The target was the addiction module antidote protein HigA from Capnocytophaga.

Target sequence: MARKKLTPFIATTPGEVLKDELIERGLTVTELSSFMGIAPSYIDDIINAKNSIDASIALSLEKALEIPAIFWLNLQSQYDLDSRNIKQKQSIEERDLVLCE

Starting nanobody, numbered sequentially along its chain: EVQLVESGGGLVQAGESLRLSCAASGSIGKIYIAGWYRQPPGKQREGVAAILSRGKTNYAESVKGRFAISKANAKNTVYLQMNSLRPEDTAVYYCKVWAGADMYWGQGTQVTVSS

Co-folded model of the target and the binder:
């Protein structure tokens, strides 16, 4: 792809916070997933921002990590809002860039 | 009740530097994310920089290489070093912190960059 890539400000994802908490606690994805009773790939998807944190996952994270569920839900909501605004700005900029090419 | 207090704003010339500080007025618990947002005149508020608990940083493309976010955990303080300032950096700058079970905003500090 020869087009100039636009790199917007990307808000910190809930998955990045989760990854940092696991590292700081010395806890693996396998150990966390076992505690939560879910597949490790589900946690990997959250960490990689392929999936969002819903209420069920937030409650399980609270139980496992002692970080309130509402914290995870609010963080996810802010990330979703920031991502939506970034996509709107990128769409406008990409249209202008295409017109100039 | 915990409050965030920004300081360090002011009027400067293009090309100069400013350092913003954001201090918590009490115990807010573990800081998971701290960051700076700005609102230019007549425009929507936009993200500028963020720092995670382990020190990973994210920046808006328009400030990358010129601005640096840092933190002093022992002082519950977040900093934004702003170098090579441009008139388009003129805005009210807000500190935002995710800590404990809550999210906190500062009151804002004006930064004006004249050419």
């Amino acid at each position: 792809m020869a087009r100039k890539k636009l790199t917007p400000f990307i808000a910190t994802t809930p998955g990045e916070v989760l990854k940092d908490e696991l590292i700081e606690r010395g806890l693996t994805v396998t150990e966390l997933s076992s505690f939560m009773g879910i597949a490790p790939s589900y946690i990997d998807d959250i960490i990689n921002a392929k999936n969002s944190i819903d209420a069920s996952i937030a409650l399980s994270l609270e139980k496992a990590l002692e970080i309130p569920a509402i914290f995870w839900l609010n963080l996810q909501s802010q990330y979703d809002l920031d991502s939506r605004n970034i996509k709107q700005k990128q769409s406008i900029e990409e249209r202008d860039l295409v017109l100039c090419e | 009740e915990v409050q965030l207090v920004e300081s360090g704003g002011g009027l400067v010339q293009a090309g100069e530097s400013l350092r913003l500080s954001c201090a918590a007025s009490g115990s807010i618990g573990k800081i998971y994310i701290a960051g700076w947002y700005r609102q230019p005149p007549g425009k929507q508020r936009e993200g500028v920089a963020a720092i995670l608990s382990r020190g990973k940083t994210n920046y808006a493309e328009s400030v990358k290489g010129r601005f640096a976010i840092s933190k002093a955990n022992a002082k519950n303080t977040v900093y934004l070093q702003m170098n090579s300032l441009r008139p388009e950096d003129t805005a009210v700058y807000y500190c935002k912190v995710w800590a404990g079970a809550d999210m906190y905003w500062g009151q804002g500090t004006q930064v004006t960059v004249s050419s």

All structures and changes in binding were computed by a model that assessed predicted interfaces; none was measured.

## Mutant 1: Ile33 to Val, Ser53 to Arg

Changing the binder's Ile33 to Val in CDR1 and Ser53 to Arg in CDR2 improved predicted binding. The smaller valine still lay against target Thr12 and Val17 but no longer reached Leu75. Serine had hydrogen-bonded to target Glu24, whereas arginine formed salt bridges with Glu21 and Glu24 and a backbone hydrogen bond to Asp20. Binder Arg54 also gained bonds to this acidic helix, while binder Lys30 lost its salt bridges and came near the like-charged target Arg25. The added positive charge plausibly suited the helix, although neither substitution was tested alone. This mutant became the working design.

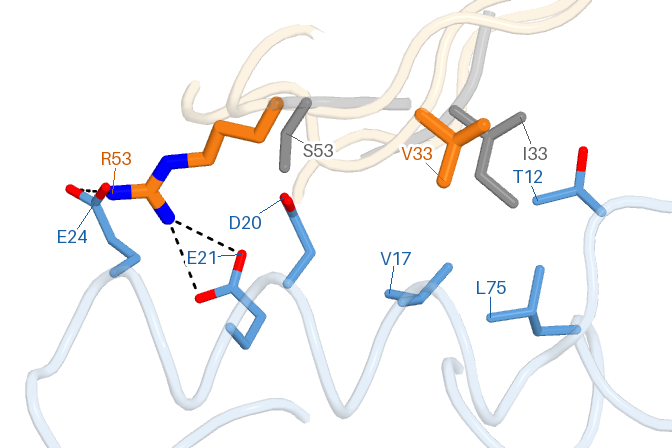
Ile33 to Val and Ser53 to Arg (old side chains gray, new orange), with target Thr12, Val17, Asp20, Glu21, Glu24 and Leu75 in blue. The close-ups each come from a single predicted structure, whose polar contacts are dashed; the description keeps to bonds found in a majority of the models.

## Mutant 2: Tyr32 to Phe, Arg54 to Lys

With Tyr32 to Phe in CDR1 and Arg54 to Lys in CDR2, computed binding went down sharply. Tyrosine had rested on target Glu21, Ile67 and Phe71, and arginine had run along target Asp20 and Ile23 while pairing with Glu24. Although both substitutions were conservative, the mutant could not be placed reliably, and their effects could not be separated.

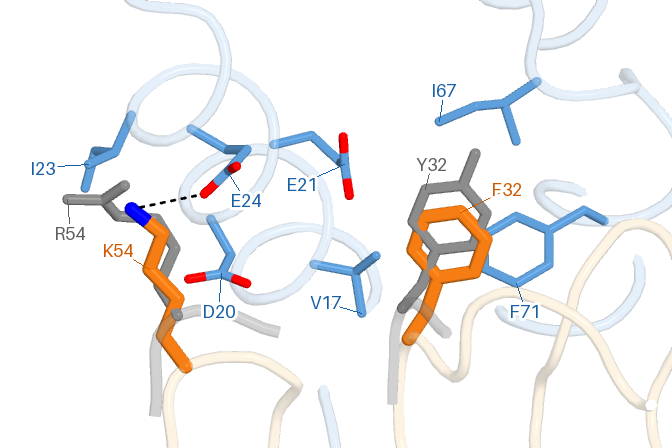
Tyr32 to Phe and Arg54 to Lys, with target Asp20, Glu21, Ile23, Glu24, Ile67 and Phe71.

## Mutant 3: Val33 to Asn

Val33 to Asn greatly reduced predicted binding. Valine had made close contact with target Thr12 and Val17, and no dependable complex emerged with asparagine. Burying a polar amide against this largely nonpolar patch probably cost more than any new hydrogen bond could repay.

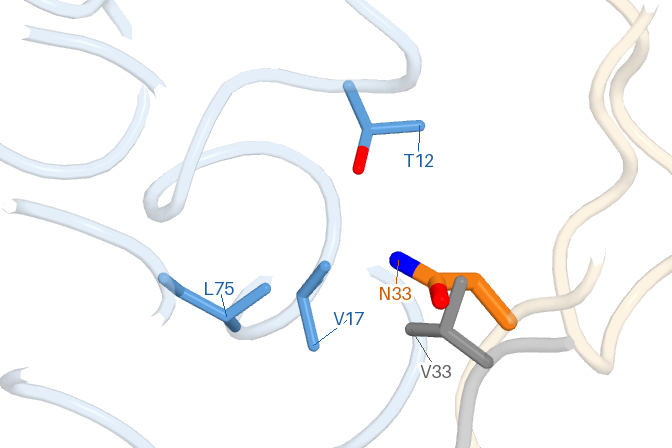
Val33 to Asn, with target Thr12, Val17 and Leu75.

## Mutant 4: Arg54 to Pro, Asn58 to Tyr

The CDR2 mutant carrying Arg54 to Pro and Asn58 to Tyr was predicted to bind far worse. It removed the arginine from the acidic helix and the asparagine that had hydrogen-bonded to target Glu16, and its placement was uncertain. Proline may have distorted the loop, or tyrosine may have crowded the interface.

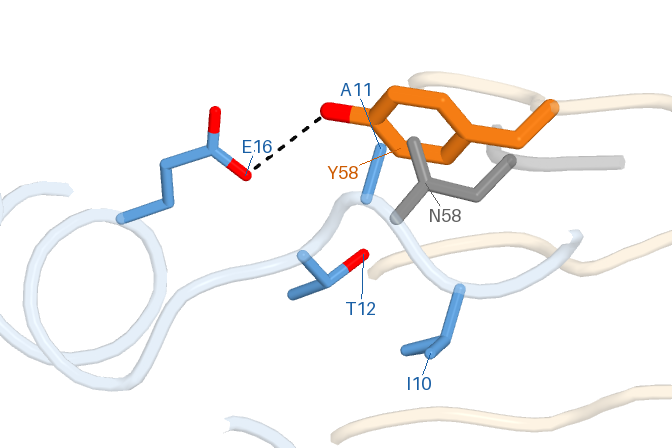
Asn58 to Tyr, with target Ile10, Ala11, Thr12 and Glu16.

## Mutant 5: Tyr32 to Phe, Tyr59 to Met

Tyr32 to Phe, now with Tyr59 to Met in CDR2, left predicted binding essentially unchanged. Phenylalanine lost target Glu21 but stayed on Ile67 and Phe71, suggesting that the ring mattered more than the hydroxyl. Binder Tyr59 had lacked a consistent partner, and methionine only grazed target Phe9. Neither substitution was kept.

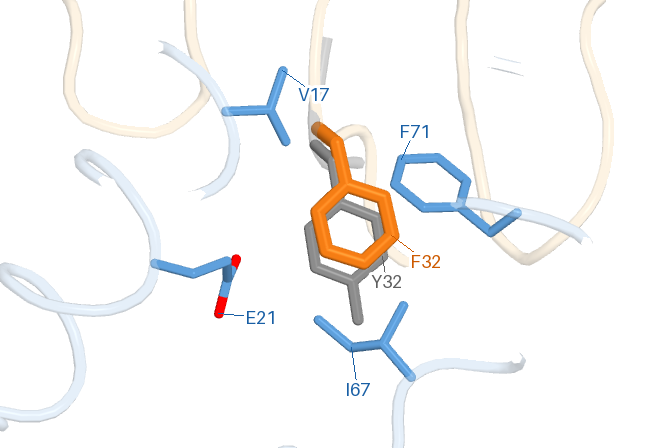
Tyr32 to Phe, with target Val17, Glu21, Ile67 and Phe71.

## Mutant 6: Leu52 to Asp

Computed binding fell steeply with Leu52 to Asp in CDR2. Leucine had sat against target Glu16 and Asp20, so aspartate would have brought a negative charge close to these carboxylates. Repulsion was a likely cause, though the model gave no trustworthy structure in which to check it.

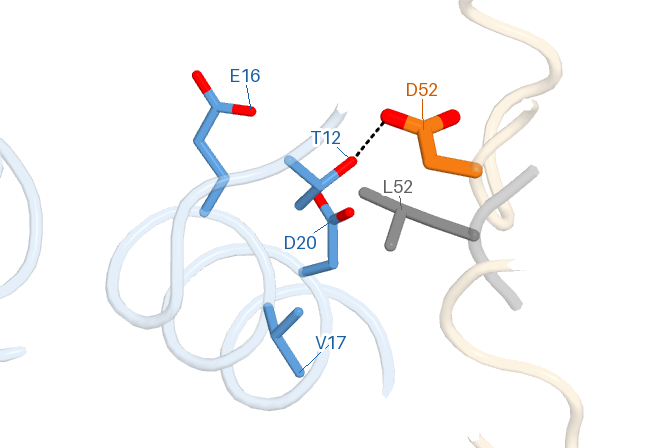
Leu52 to Asp, with target Thr12, Glu16, Val17 and Asp20.

## Mutant 7: Arg54 to Asn

Predicted binding was reduced by Arg54 to Asn. The short, neutral side chain only brushed target Asp20, giving up arginine's backbone hydrogen bond there, its contact with Ile23 and its salt bridge with Glu24. The binder shifted, and its Lys30 paired again with target Glu21, which was apparently too little to compensate.

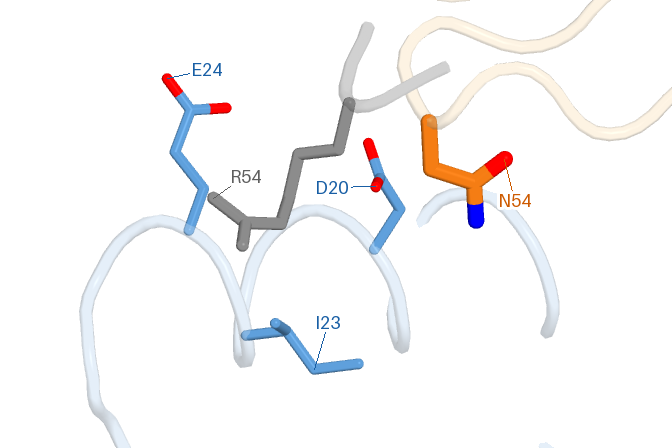
Arg54 to Asn, with target Asp20, Ile23 and Glu24.

## Mutant 8: Arg53 to Tyr

Arg53 to Tyr made little difference to computed binding. Tyrosine preserved the backbone hydrogen bond to target Asp20 and the packing against Glu24, but not the salt bridges. Binder Lys30 moved away from target Arg25 and paired with Glu21, perhaps offsetting that loss. A charge at binder position 53 therefore seemed dispensable, though the working design kept arginine.

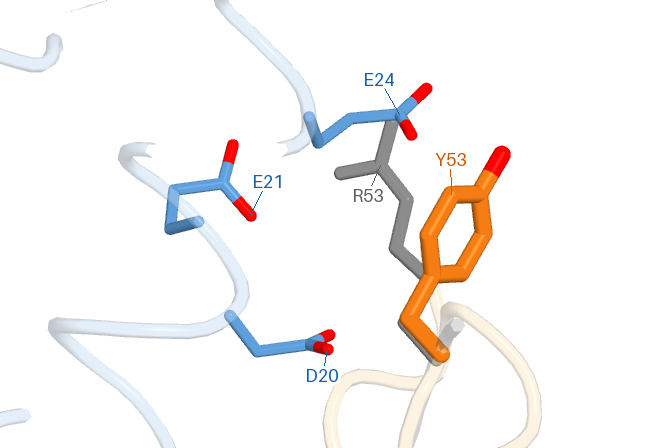
Arg53 to Tyr, with target Asp20, Glu21 and Glu24.

## Mutant 9: Arg54 to Lys

On its own, Arg54 to Lys severely reduced predicted binding. No reliable arrangement replaced arginine's contacts with target Asp20, Ile23 and Glu24, so this substitution was enough to account for mutant 2. Since lysine retains the charge, the site probably favored arginine's reach or its flat, hydrogen-bonding guanidinium group.

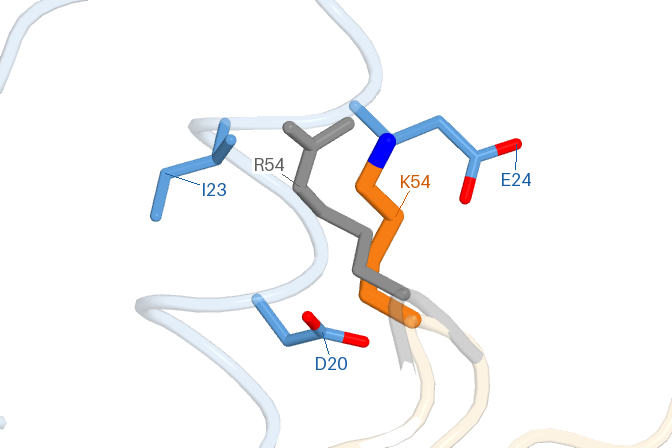
Arg54 to Lys, with target Asp20, Ile23 and Glu24.

## Mutant 10: Tyr32 to Trp, Leu52 to Trp

Combining Tyr32 to Trp with Leu52 to Trp sent computed binding far down. The original residues had fitted against target Glu21, Ile67 and Phe71, and against Glu16 and Asp20, respectively. Either indole may have been too bulky for its site, but the modelled complex was too uncertain to show which.

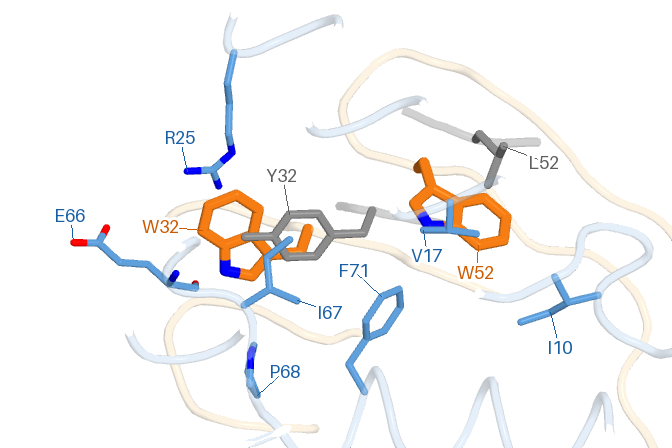
Tyr32 to Trp and Leu52 to Trp, with target Ile10, Val17, Arg25, Ile67 and Phe71.

## Mutant 11: Lys56 to Asn, Asn58 to Asp

After Lys56 to Asn and Asn58 to Asp, both in CDR2, the nanobody was predicted to bind worse. Target Glu16 lost its salt bridge to the lysine and its hydrogen bond to the original asparagine. The new Asn56 scarcely reached target Asp20, Asp58 lay against target Ile10, and binder Arg53 and Arg54 stopped pairing with target Glu24. Despite new salt bridges elsewhere, a more negative loop seemed ill suited to this acidic surface.

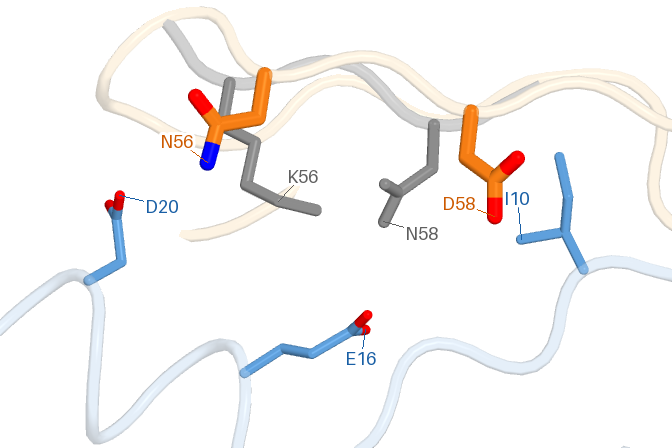
Lys56 to Asn and Asn58 to Asp, with target Ile10, Glu16 and Asp20.

## Mutant 12: Leu52 to Tyr

Computed binding went up substantially with Leu52 to Tyr. Whereas leucine had touched target Glu16 and Asp20, tyrosine spread across Thr12, Glu16 and Val17 and hydrogen-bonded to the backbone of Thr13. A flat ring with a polar tip probably suited this junction of loop and helix. Nearby, binder Lys30 regained salt bridges with target Glu21 and Glu24, while binder Arg53 released Glu21 and binder Arg54 lost its backbone hydrogen bond. Tyr52 joined Val33 and Arg53 in the working design.

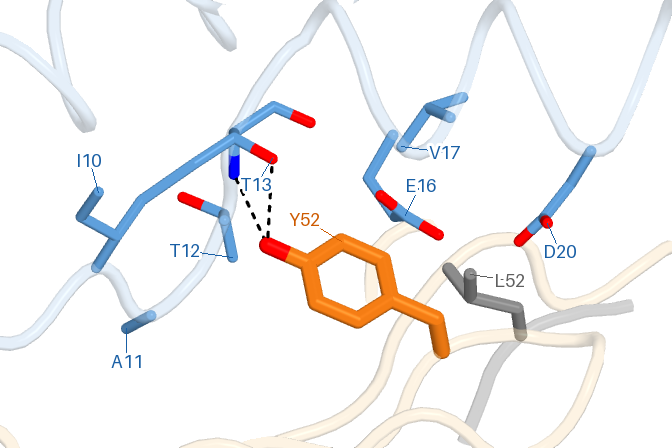
Leu52 to Tyr, with target Thr12, Thr13, Glu16, Val17 and Asp20.

## Mutant 13: Trp98 to Phe

In CDR3, Trp98 to Phe left predicted binding about level. Phenylalanine met the same target residues as tryptophan, namely Phe71, Asn74, Leu75 and Gln78. The smaller aromatic ring appeared sufficient for this helical face, but it offered no clear advantage and was not adopted.

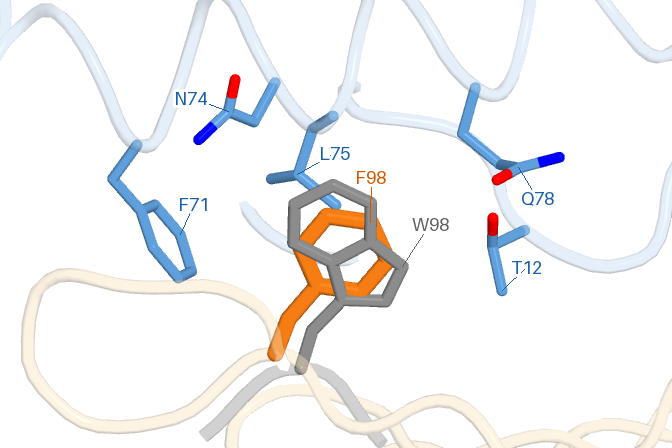
Trp98 to Phe, with target Phe71, Asn74, Leu75 and Gln78.

## Mutant 14: Tyr32 to Asn, Tyr52 to Asp

Together, Tyr32 to Asn and Tyr52 to Asp caused a large drop in computed binding. The rings had covered a target surface extending from Thr12 and Val17 to Ile67 and Phe71, and without them the model found no convincing fit. Lost packing and a carboxylate near target Glu16 may both have contributed, the latter echoing mutant 6.

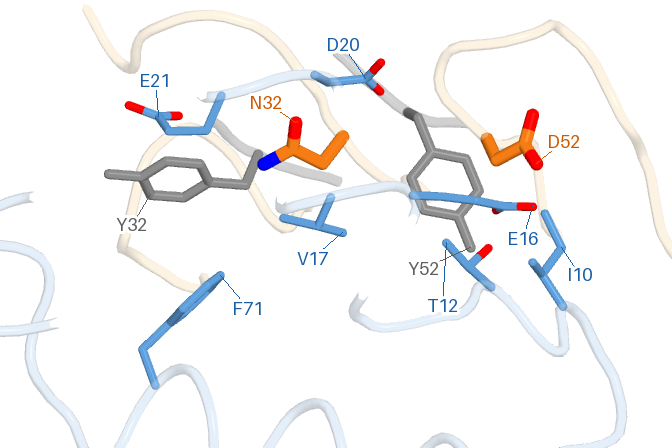
Tyr32 to Asn and Tyr52 to Asp, with target Thr12, Glu16, Val17, Asp20, Glu21 and Phe71.

## Mutant 15: Arg54 to Tyr

The Arg54 to Tyr mutant was predicted to bind much worse. Arginine had lain along target Asp20 and Ile23. Tyrosine left Ile23, instead contacting Asp20, Glu21 and Glu24, with hydrogen bonds to Asp20 and Glu21. Meanwhile, binder Lys30 lost its salt bridges and binder Tyr32 parted from target Val17, suggesting that the new contacts displaced more valuable ones.

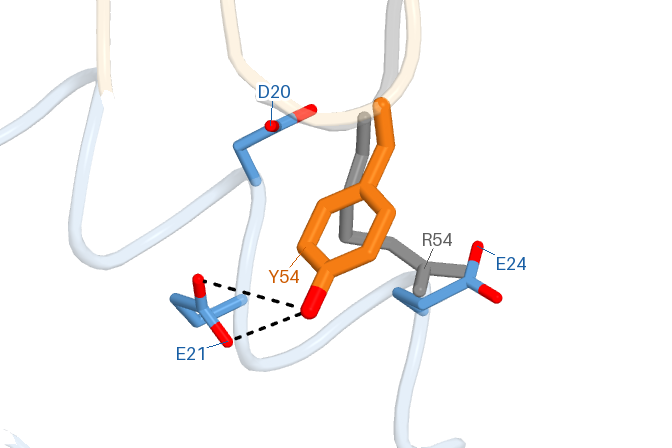
Arg54 to Tyr, with the old binder superimposed on the new pose, beside target Asp20, Glu21 and Glu24.

## Mutant 16: Ala50 to Leu, Ala99 to Leu

Computed binding held roughly steady with Ala50 to Leu in CDR2 and Ala99 to Leu in CDR3. Leu50 reached target Ile10 and Ala11, where alanine had made no lasting contact, while Leu99 lost alanine's glancing contact with target Phe71. Binder Tyr52 also slipped off target Thr12. Gains and losses may have cancelled, and both alanines were retained.

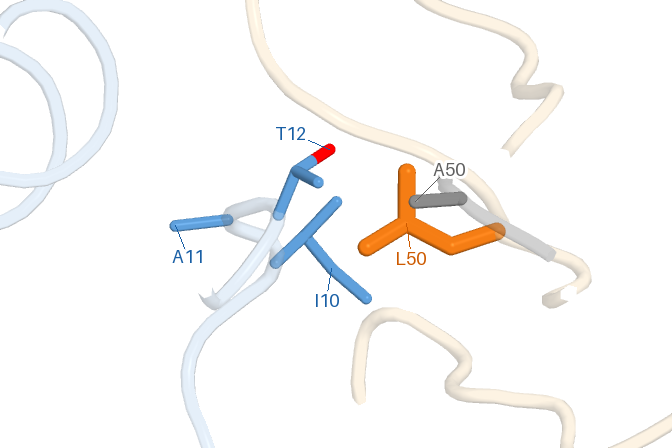
Ala50 to Leu, with target Ile10, Ala11 and Thr12.

## Mutant 17: Arg54 to Gly

Arg54 to Gly lowered computed binding. Glycine made a backbone hydrogen bond to target Asp20 but had no side chain to lay against Asp20 and Ile23. As with tyrosine here, binder Lys30 lost its salt bridges and binder Tyr32 left target Val17, so arginine may also have helped to position CDR1 in this working design.

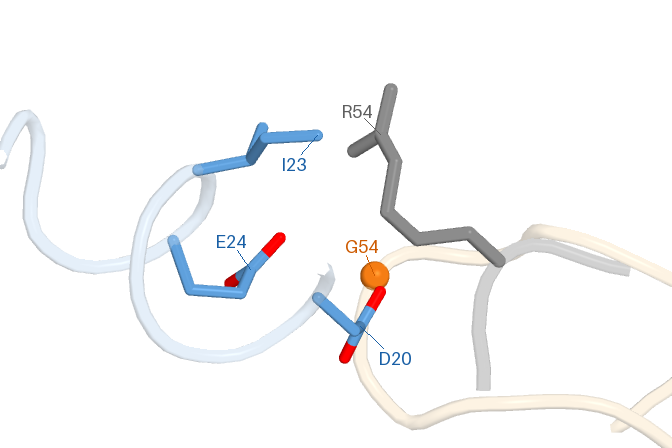
Arg54 to Gly, with target Asp20, Ile23 and Glu24.

## Mutant 18: Met103 to Gln

Predicted binding was improved by Met103 to Gln in CDR3. Methionine had made no persistent contact, and glutamine only skimmed target Asn74, so local contacts did not explain the gain. Farther away, binder Val33 recovered target Val17, binder Asn58 hydrogen-bonded to the backbone of target Ala11, and binder Ala60 met target Phe9, although binder Tyr52 lost target Thr12. The interface may have settled a little differently. Gln103 was carried into the working design.

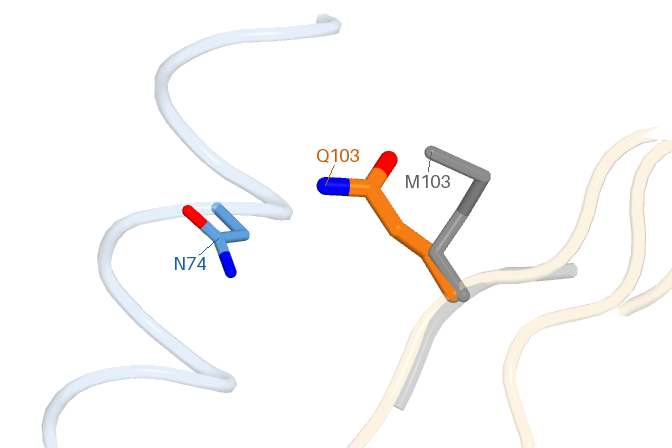
Met103 to Gln, with target Asn74.

## Mutant 19: Tyr32 to Asn, Tyr59 to Val

With Tyr32 to Asn and Tyr59 to Val, computed binding went down. Asn32 still touched target Phe71 but lacked the ring's contacts with Val17, Glu21 and Ile67. Val59 exchanged a marginal contact with target Phe9 for one with Ile10, and neighboring binder Asn58 lost its hydrogen bonds to the target backbone. Either substitution could have been responsible, and neither was kept.

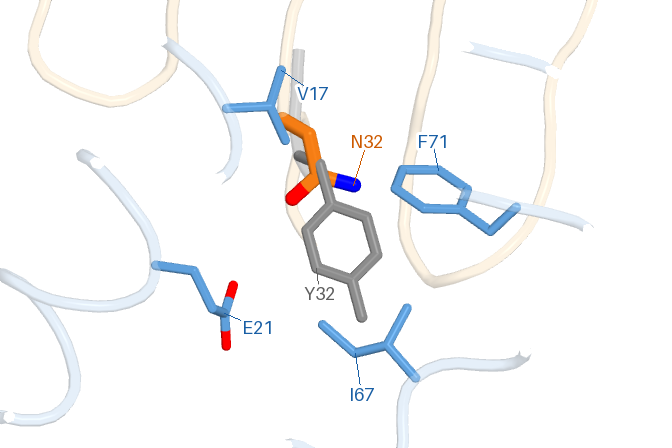
Tyr32 to Asn, with target Val17, Glu21, Ile67 and Phe71.

## The final design and the preferences of HigA

The best design was mutant 18, which carried Ile33 to Val, Leu52 to Tyr, Ser53 to Arg and Met103 to Gln. Its interface was modelled with confidence, and it was predicted to bind far better than the starting nanobody.

Final sequence: EVQLVESGGGLVQAGESLRLSCAASGSIGKIYVAGWYRQPPGKQREGVAAIYRRGKTNYAESVKGRFAISKANAKNTVYLQMNSLRPEDTAVYYCKVWAGADQYWGQGTQVTVSS

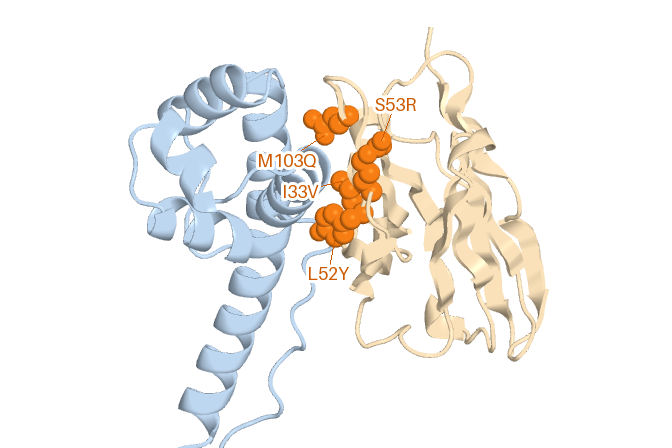
The final complex, with the target pale blue, the binder pale orange and side chains that differ from the start as orange spheres.

The predictions favored a binder that met the target's acidic helix, from Glu16 to Glu24, with positive side chains, supplied here by binder Lys30, Arg53, Arg54 and Lys56. Position 53 also accepted tyrosine, but no replacement tried at 54 matched arginine. The clearest gain from a single substitution came from tyrosine at 52, which combined packing with a hydrogen bond to the target backbone.

The target's nonpolar surface around Val17, Ile67, Phe71 and Leu75 was best served by tyrosine or phenylalanine at binder position 32, a compact aliphatic residue at 33, and tryptophan or phenylalanine at 98. Binder Asn58 secured the backbone of target Ile10 and Ala11, and glutamine was preferred to methionine at peripheral binder position 103. The predictions argued against aspartate at 52 and asparagine at 33. On the weaker evidence of paired substitutions, they also disfavored a more negative CDR2, asparagine at 32, and tryptophan at both 32 and 52.